# Designing a nanobody against an ArsR family regulator

The target is an ArsR family transcriptional regulator from Campylobacteraceae.

Target sequence: MVLNLTNSLQIYKKLLGEKKVEIIEFLATSPDKYGFINLTIDEICKATNSSKPTVIDTLALLRKKGVMKRIKNGVYKLTL

Starting nanobody, numbered sequentially like the target: QVQLQESGGGLVQAGGSLRLSCKASGITVDEYKMTWYRQAPGKERELVALILNNGLSKTVDSVKGRFTISRDNVQNTVYLEMNNLKPEDTAVYYCNARNGLIDLDYWGQGTQVTVSS

Modelled complex:
């Protein structure tokens, strides 16, 4: 089943801000075949044209909500 | 032993195009995050483009729409296609392979790109 996410994305953008949604979408598509997201904070900043505080806040939110963990510096895993 | 060999640099007129190659040996490029960096004289090395293990690629805003990173797993080679080159693109371009889980980096020797006006 293919979900139409247009309204959901608009809601998330209103709740979180467009930049944080962009960062989350990038991270959601980044896992390798072993499930690891191999990106430093600087690379996430550069790849999404986002400020370091915004990237750090977004990562902290995802970790606080239990949907991502940091394995080590520059390596994350989604815990959905 | 692991080697990354960049090639394809040179002198080109503004508006021109170049294709850089990074041929790897001793690793397979699809098991690593592959990244192009560049460094102009007197400046810090900066990210240009990356391609993740899963094939997802990104370019930085300053080259978006002009540069494309790609990977050929059969040739074990990563490319940077550079179009509409500008004098500010003048730099030494470096290829990097990284496995972050074990803090393992490999670097190529670099290839010079010079864009004249």
């Amino acid at each position: 089943m293919v979900l139409n996410l247009t309204n959901s994305l608009q809601i998330y953008k209103k709740l979180l801000g467009e930049k944080k949604v962009e960062i989350i979408e990038f991270l959601a598509t980044s896992p390798d075949k072993y499930g690891f997201i191999n990106l430093t904070i600087d690379e996430i900043c550069k790849a999404t044209n986002s400020s370091k505080p915004t990237v750090i806040d977004t990562l902290a939110l995802l970790r606080k909500k239990g949907v991502m963990k940091r394995i080590k510096n520059g390596v994350y895993k989604l815990t959905l | 032993q692991v080697q990354l060999q960049e090639s394809g640099g040179g002198l080109v007129q503004a508006g021109g195009s170049l294709r850089l190659s990074c041929k790897a040996s001793g690793i397979t490029v699809d098991e690593y995050k592959m990244t192009w960096y560049r460094q102009a004289p007197g400046k810090e090395r900066e990210l240009v483009a990356l391609i993740l293990n899963n094939g997802l690629s990104k370019t930085v805003d300053s080259v978006k729409g002009r540069f494309t990173i790609s990977r050929d797993n059969v040739q074990n080679t990563v490319y940077l296609e550079m179009n509409n080159l500008k004098p500010e693109d003048t730099a030494v371009y470096y290829c990097n392979a990284r496995n972050g889980l074990i803090d393992l980096d490999y670097w190529g020797q670099g290839t010079q790109v010079t864009v004249s006006s």

Every structure and binding outcome described here is a computational prediction, not a measurement.

## Step 1: N54Y/K58I

In the nanobody's CDR2, N54 hydrogen-bonds to the backbone of target T29 and P31, while K58 lies against target F26 and A47. How does N54Y/K58I compare with the parent, meaning the best design so far?

Result: It is a poorer predicted binder. I58 keeps both contacts, but Y54 bonds to the target's S30 backbone instead, and the salt bridge from nanobody E31 to target K33 disappears. Either mutation could be responsible.

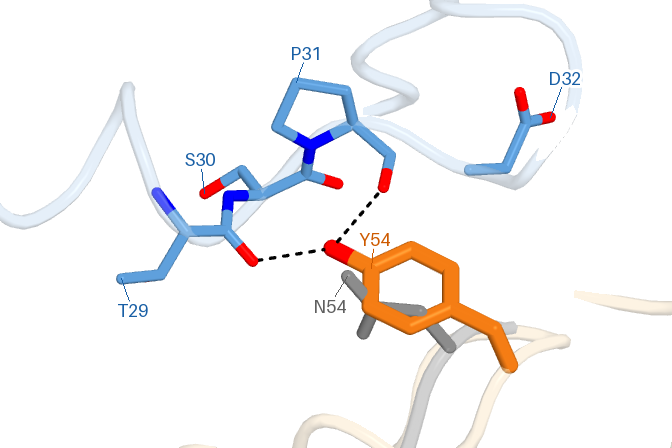
N54Y beside target T29, S30, P31 and D32, with the old side chain gray, the new one orange and target residues blue. Each close-up shows one of several predicted models, with close polar atoms joined by dashes; a bond that most other predictions lack is treated as absent in the text.

## Step 2: K33H/L56S/K58L

Nanobody K33, in CDR1, forms a salt bridge with target E43 and bonds to the target's N38 backbone. L56 and K58 both touch target F26. What follows from replacing all three?

Result: Predicted binding is far poorer, with no reliable docking. Losing charge and nonpolar surface together may be too costly.

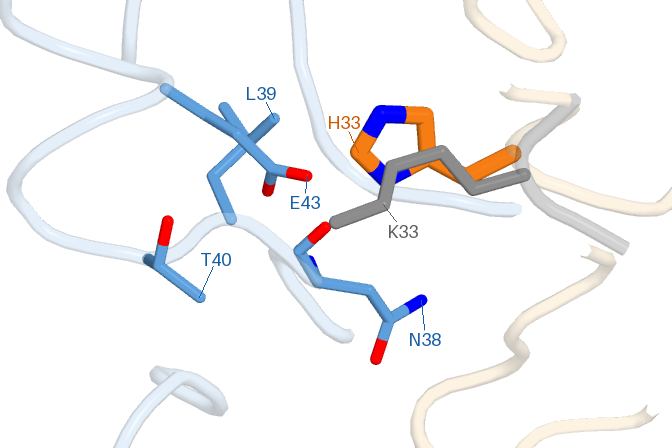
K33H with target N38, L39, T40 and E43.

## Step 3: K33S/L101G

In CDR3, L101 rests on target F36 and V75, and its backbone bonds to target K72. What if it becomes glycine while nanobody K33, the partner of target E43, becomes serine?

Result: The variant is a far poorer predicted binder and finds no dependable position. Shortening both side chains probably removes two anchors.

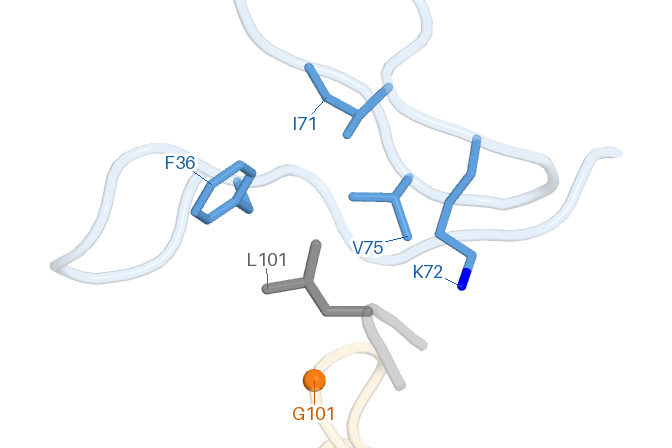
L101G, overlaid on the parent's pose, with target F36, I71, K72 and V75.

## Step 4: K33H

Can histidine alone stand in for the lysine that pairs with target E43?

Result: K33H makes a poorer predicted binder. H33 hydrogen-bonds to target E43 and the N38 backbone, but the salt bridge is gone. Histidine is shorter and mostly neutral, so reach and charge likely matter.

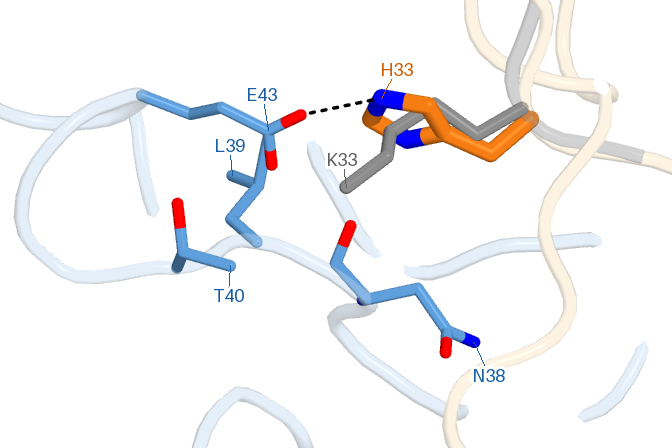
K33H near target N38, L39, T40 and E43.

## Step 5: L52S/L101A

L52 in CDR2 covers target S30 and L39, and L101 covers target F36 and V75. What does shrinking both do?

Result: A far poorer predicted binder emerges, without a trustworthy pose. Lost hydrophobic packing is a plausible cause, though neither mutation is tested alone.

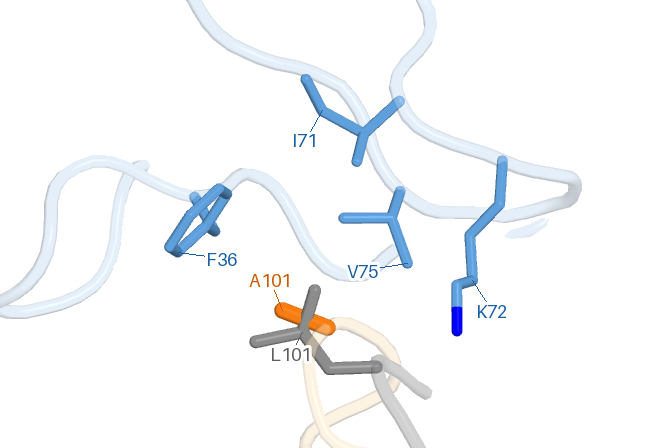
L101A with target F36, I71, K72 and V75.

## Step 6: N53L/D103P

N53 in CDR2 touches target D32, and D103 in CDR3 makes a salt bridge with target K72. How do two nonpolar replacements fare?

Result: This is a poorer predicted binder. L53 still meets D32, but target K72 loses both the salt bridge and its bond to the nanobody's L101 backbone. Proline has no charge and may distort the loop.

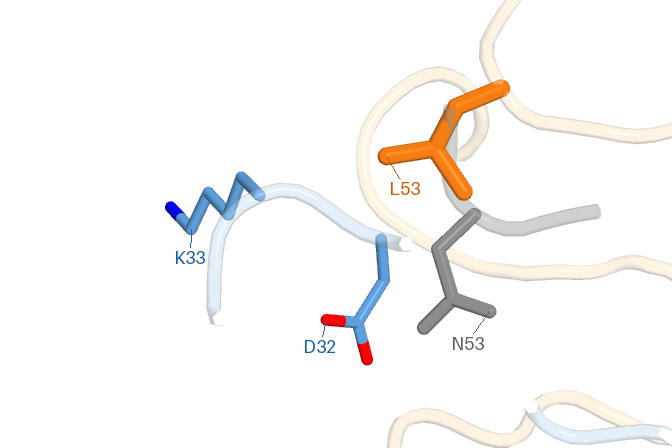
N53L beside target D32 and K33.

## Step 7: L101F

L101 contacts target F36, V75 and K72. What happens with an aromatic ring in its place?

Result: The mutant is a poorer predicted binder. F101 keeps only the F36 contact, suggesting that the ring fits this spot less well than leucine.

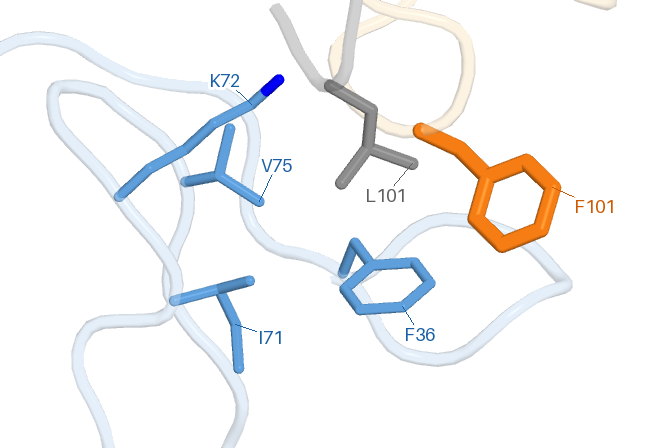
L101F with target F36, I71, K72 and V75.

## Step 8: L50H/G100S/L101Y

L50 in CDR2 lies against target E43, G100 in CDR3 grazes target N38, K72 and V75, and L101 sits on target F36. What is the effect of adding polar groups at all three?

Result: Predicted binding is much poorer, and the placement is uncertain. Tyrosine may share phenylalanine's difficulty at 101, but the other mutations could contribute.

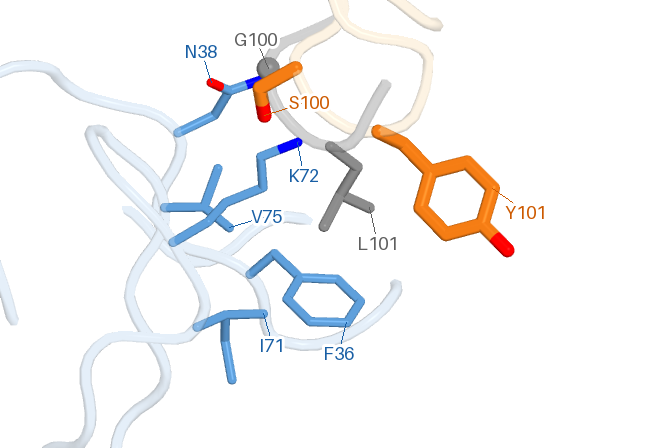
L101Y and G100S, overlaid on the parent's pose, with target F36, N38, I71, K72 and V75.

## Step 9: K58Y

K58 lies across target F26 and A47. How does tyrosine do there?

Result: This single mutation gives a far poorer predicted binder with no convincing pose. The site may need a flexible chain, a positive charge or both.

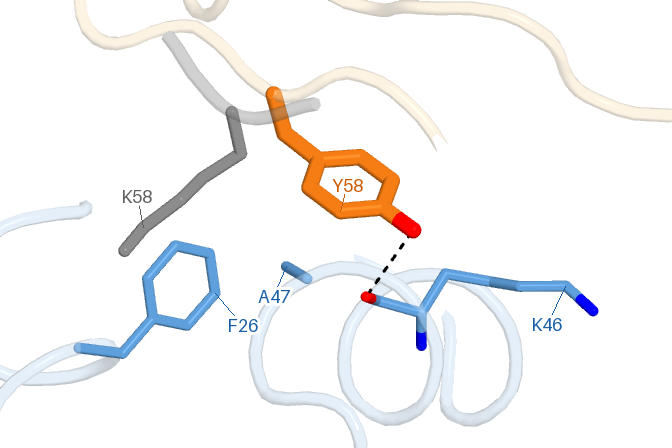
K58Y with target F26, K46 and A47.

## Step 10: K58R/I102Y

Now K58, on target F26 and A47, becomes arginine, and I102, which only brushes target K72 from CDR3, becomes tyrosine. How does the pair compare?

Result: It is a better predicted binder and becomes the parent. R58 retains both contacts and, like lysine, is long and positive. Y102 makes no lasting target contact. The contacts do not explain the gain or show which mutation supplies it.

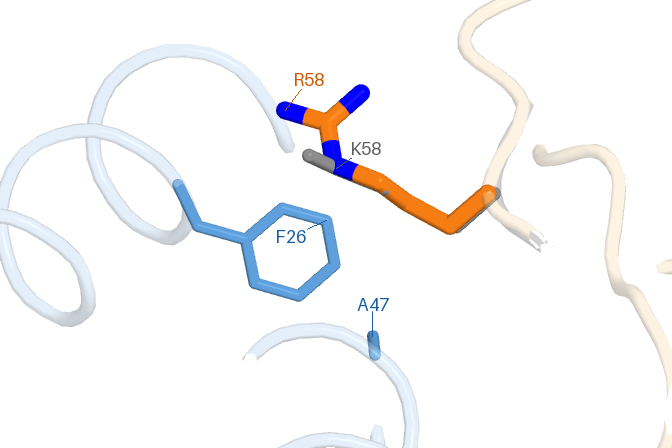
K58R with target F26 and A47.

## Step 11: G100Q

In this parent, G100 bonds to target N38 through its backbone. What does a glutamine side chain change?

Result: G100Q yields a better predicted binder and is carried forward. Q100 keeps that bond, packs against N38, and adds hydrogen bonds from its backbone to target K72 and to the backbone of target G74. Glutamine seems to fill unused space while satisfying polar groups.

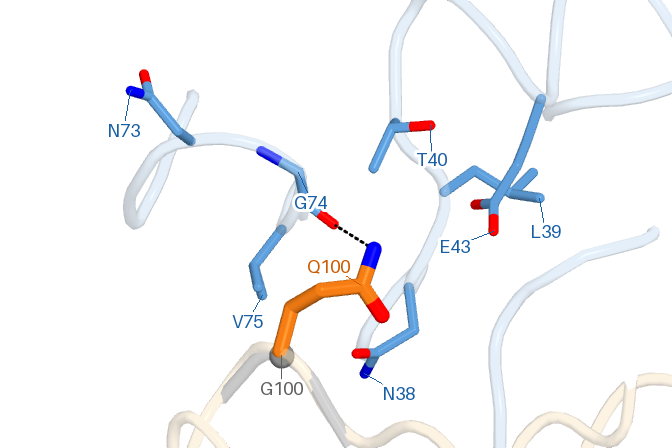
G100Q with target N38, L39, T40, E43, N73, G74 and V75.

## Step 12: N53A/L56V/D105S

N53 touches target D32, L56 touches target F26 and T29, and D105 in CDR3 has no persistent target contact. What comes of making all three smaller?

Result: The new design is a better predicted binder and takes over as parent. A53 hardly reaches D32, V56 keeps only T29, and S105 remains uninvolved. Nanobody L47 and L52 pick up target K46 and L39, while L101 loses target V75. Slight reseating may help, but no single mutation can be credited.

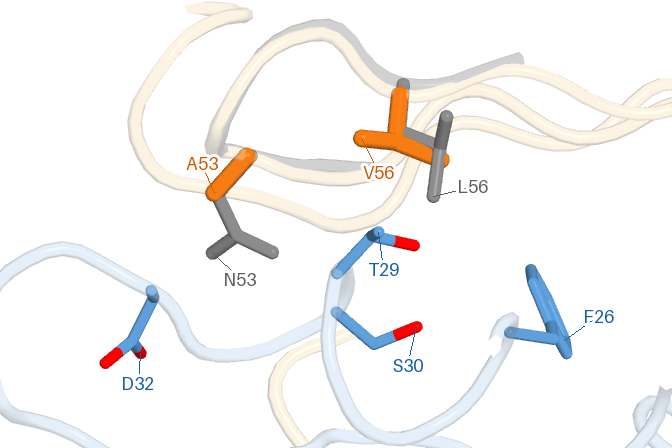
L56V and N53A with target F26, T29, S30 and D32.

## Step 13: V56D/R58L/Q100M

V56 rests on target T29, R58 on target F26 and A47, and Q100 bonds to target N38, K72 and G74. What if all three change?

Result: The combination is a far poorer predicted binder. D56 nearly leaves T29, L58 keeps its packing, and M100 loses the K72 and G74 bonds. A salt bridge from nanobody R98 to target E43 also goes. Lost polar pairing probably contributes.

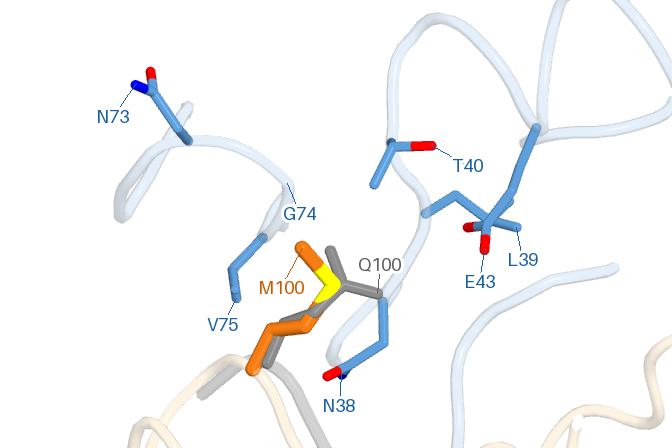
Q100M with target N38, L39, T40, E43, N73, G74 and V75.

## Step 14: V56L

V56 touches only target T29. Does restoring leucine matter?

Result: It is an about equally good predicted binder, so the parent keeps valine. L56 regains target F26, a contact that apparently adds little.

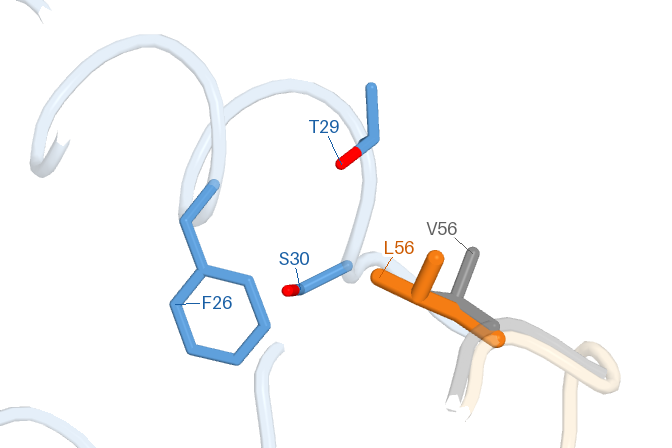
V56L with target F26, T29 and S30.

## Step 15: N54H/L101E

N54 bonds to the target backbone at T29 and P31, and L101 contacts target F36 and K72. How do histidine and glutamate fare?

Result: They produce a far poorer predicted binder. H54 keeps only the T29 bond, E101 has no stable contact, and neighboring Q100 loses its bond to target G74. A carboxylate likely suits the nonpolar F36 surface badly, though N54H may share the blame.

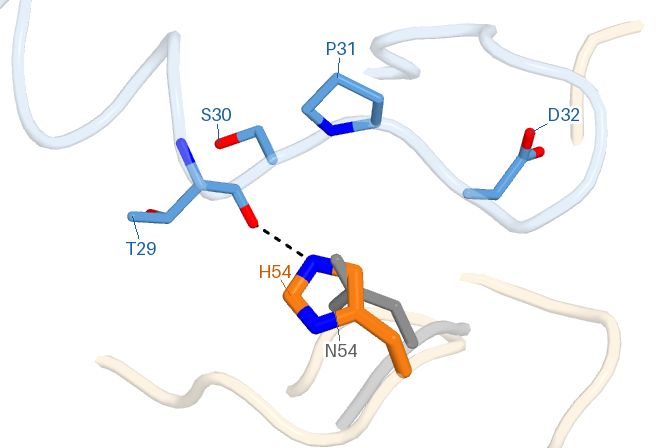
N54H with target T29, S30, P31 and D32.

## Step 16: L50M/N99Q/L101A

L50 meets target E43, N99 in CDR3 skims target N38, and L101 lies on target F36. What does this trio of mutations do?

Result: The variant ranks as a poorer predicted binder. M50 adds target L39, Q99 stays marginal, and A101 touches target F36 and V75 while its backbone bond moves from K72 to N38. Nanobody K33, L47 and L52 each lose packing, which may outweigh the additions.

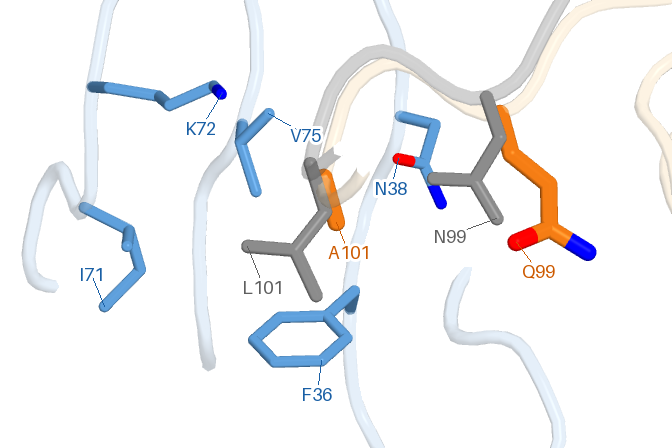
L101A and N99Q with target F36, N38, I71, K72 and V75.

## Step 17: N54D

N54 bonds to the backbone of target T29 and P31. Can the similarly shaped aspartate replace it?

Result: N54D is a poorer predicted binder. D54 touches target S30 and P31 but makes neither bond, and nanobody R98 loses its salt bridge. Aspartate probably fails because it cannot donate hydrogen bonds to backbone carbonyls.

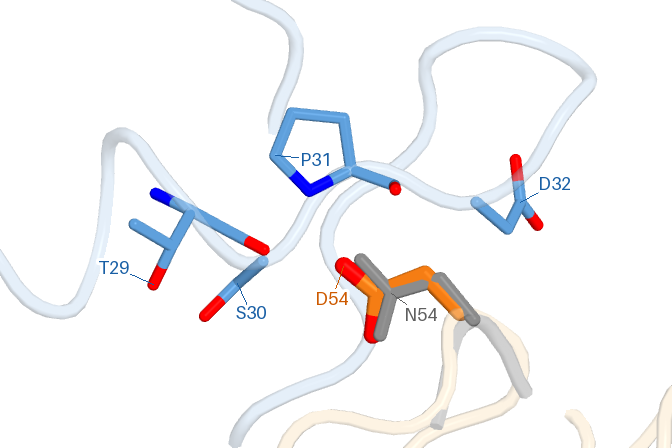
N54D with target T29, S30, P31 and D32.

## The best design and what the target wants

The best design comes from step 12 and carries N53A/L56V/K58R/G100Q/I102Y/D105S. It is a far better predicted binder than the start, with a confidently modelled interface.

Final sequence: QVQLQESGGGLVQAGGSLRLSCKASGITVDEYKMTWYRQAPGKERELVALILANGVSRTVDSVKGRFTISRDNVQNTVYLEMNNLKPEDTAVYYCNARNQLYDLSYWGQGTQVTVSS

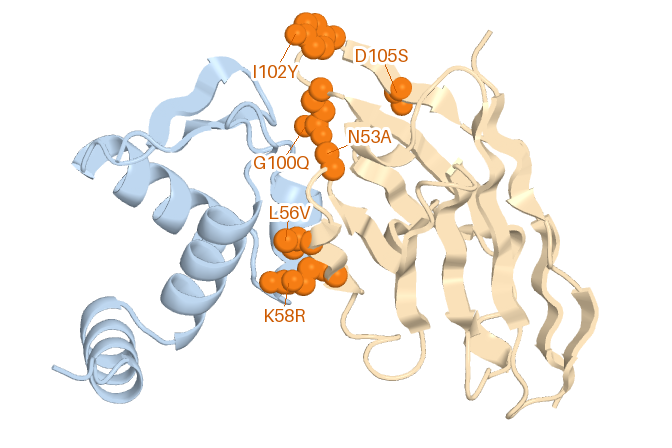
The final complex, with the target pale blue, the nanobody pale orange and mutated side chains as orange spheres.

The predictions favor charged partners for charged target residues: nanobody K33 and R98 for target E43, and D103 for target K72. They favor amides at two sites, N54 against the target's T29 and P31 backbone and Q100 among target N38, K72 and G74.

Aliphatic side chains supply much of the packing: nanobody L101 on target F36, L52 on S30 and L39, L50 on E43, framework L47 and V60 on K46, and valine or leucine at 56 on T29. Over target F26 and A47, position 58 does best with arginine or lysine.

The clearest things to avoid, each tested alone, are histidine at nanobody position 33, aspartate at 54, tyrosine at 58 and phenylalanine at 101. Small or acidic residues at 101 and proline at 103 also look unfavorable, though that evidence comes only from combined mutations.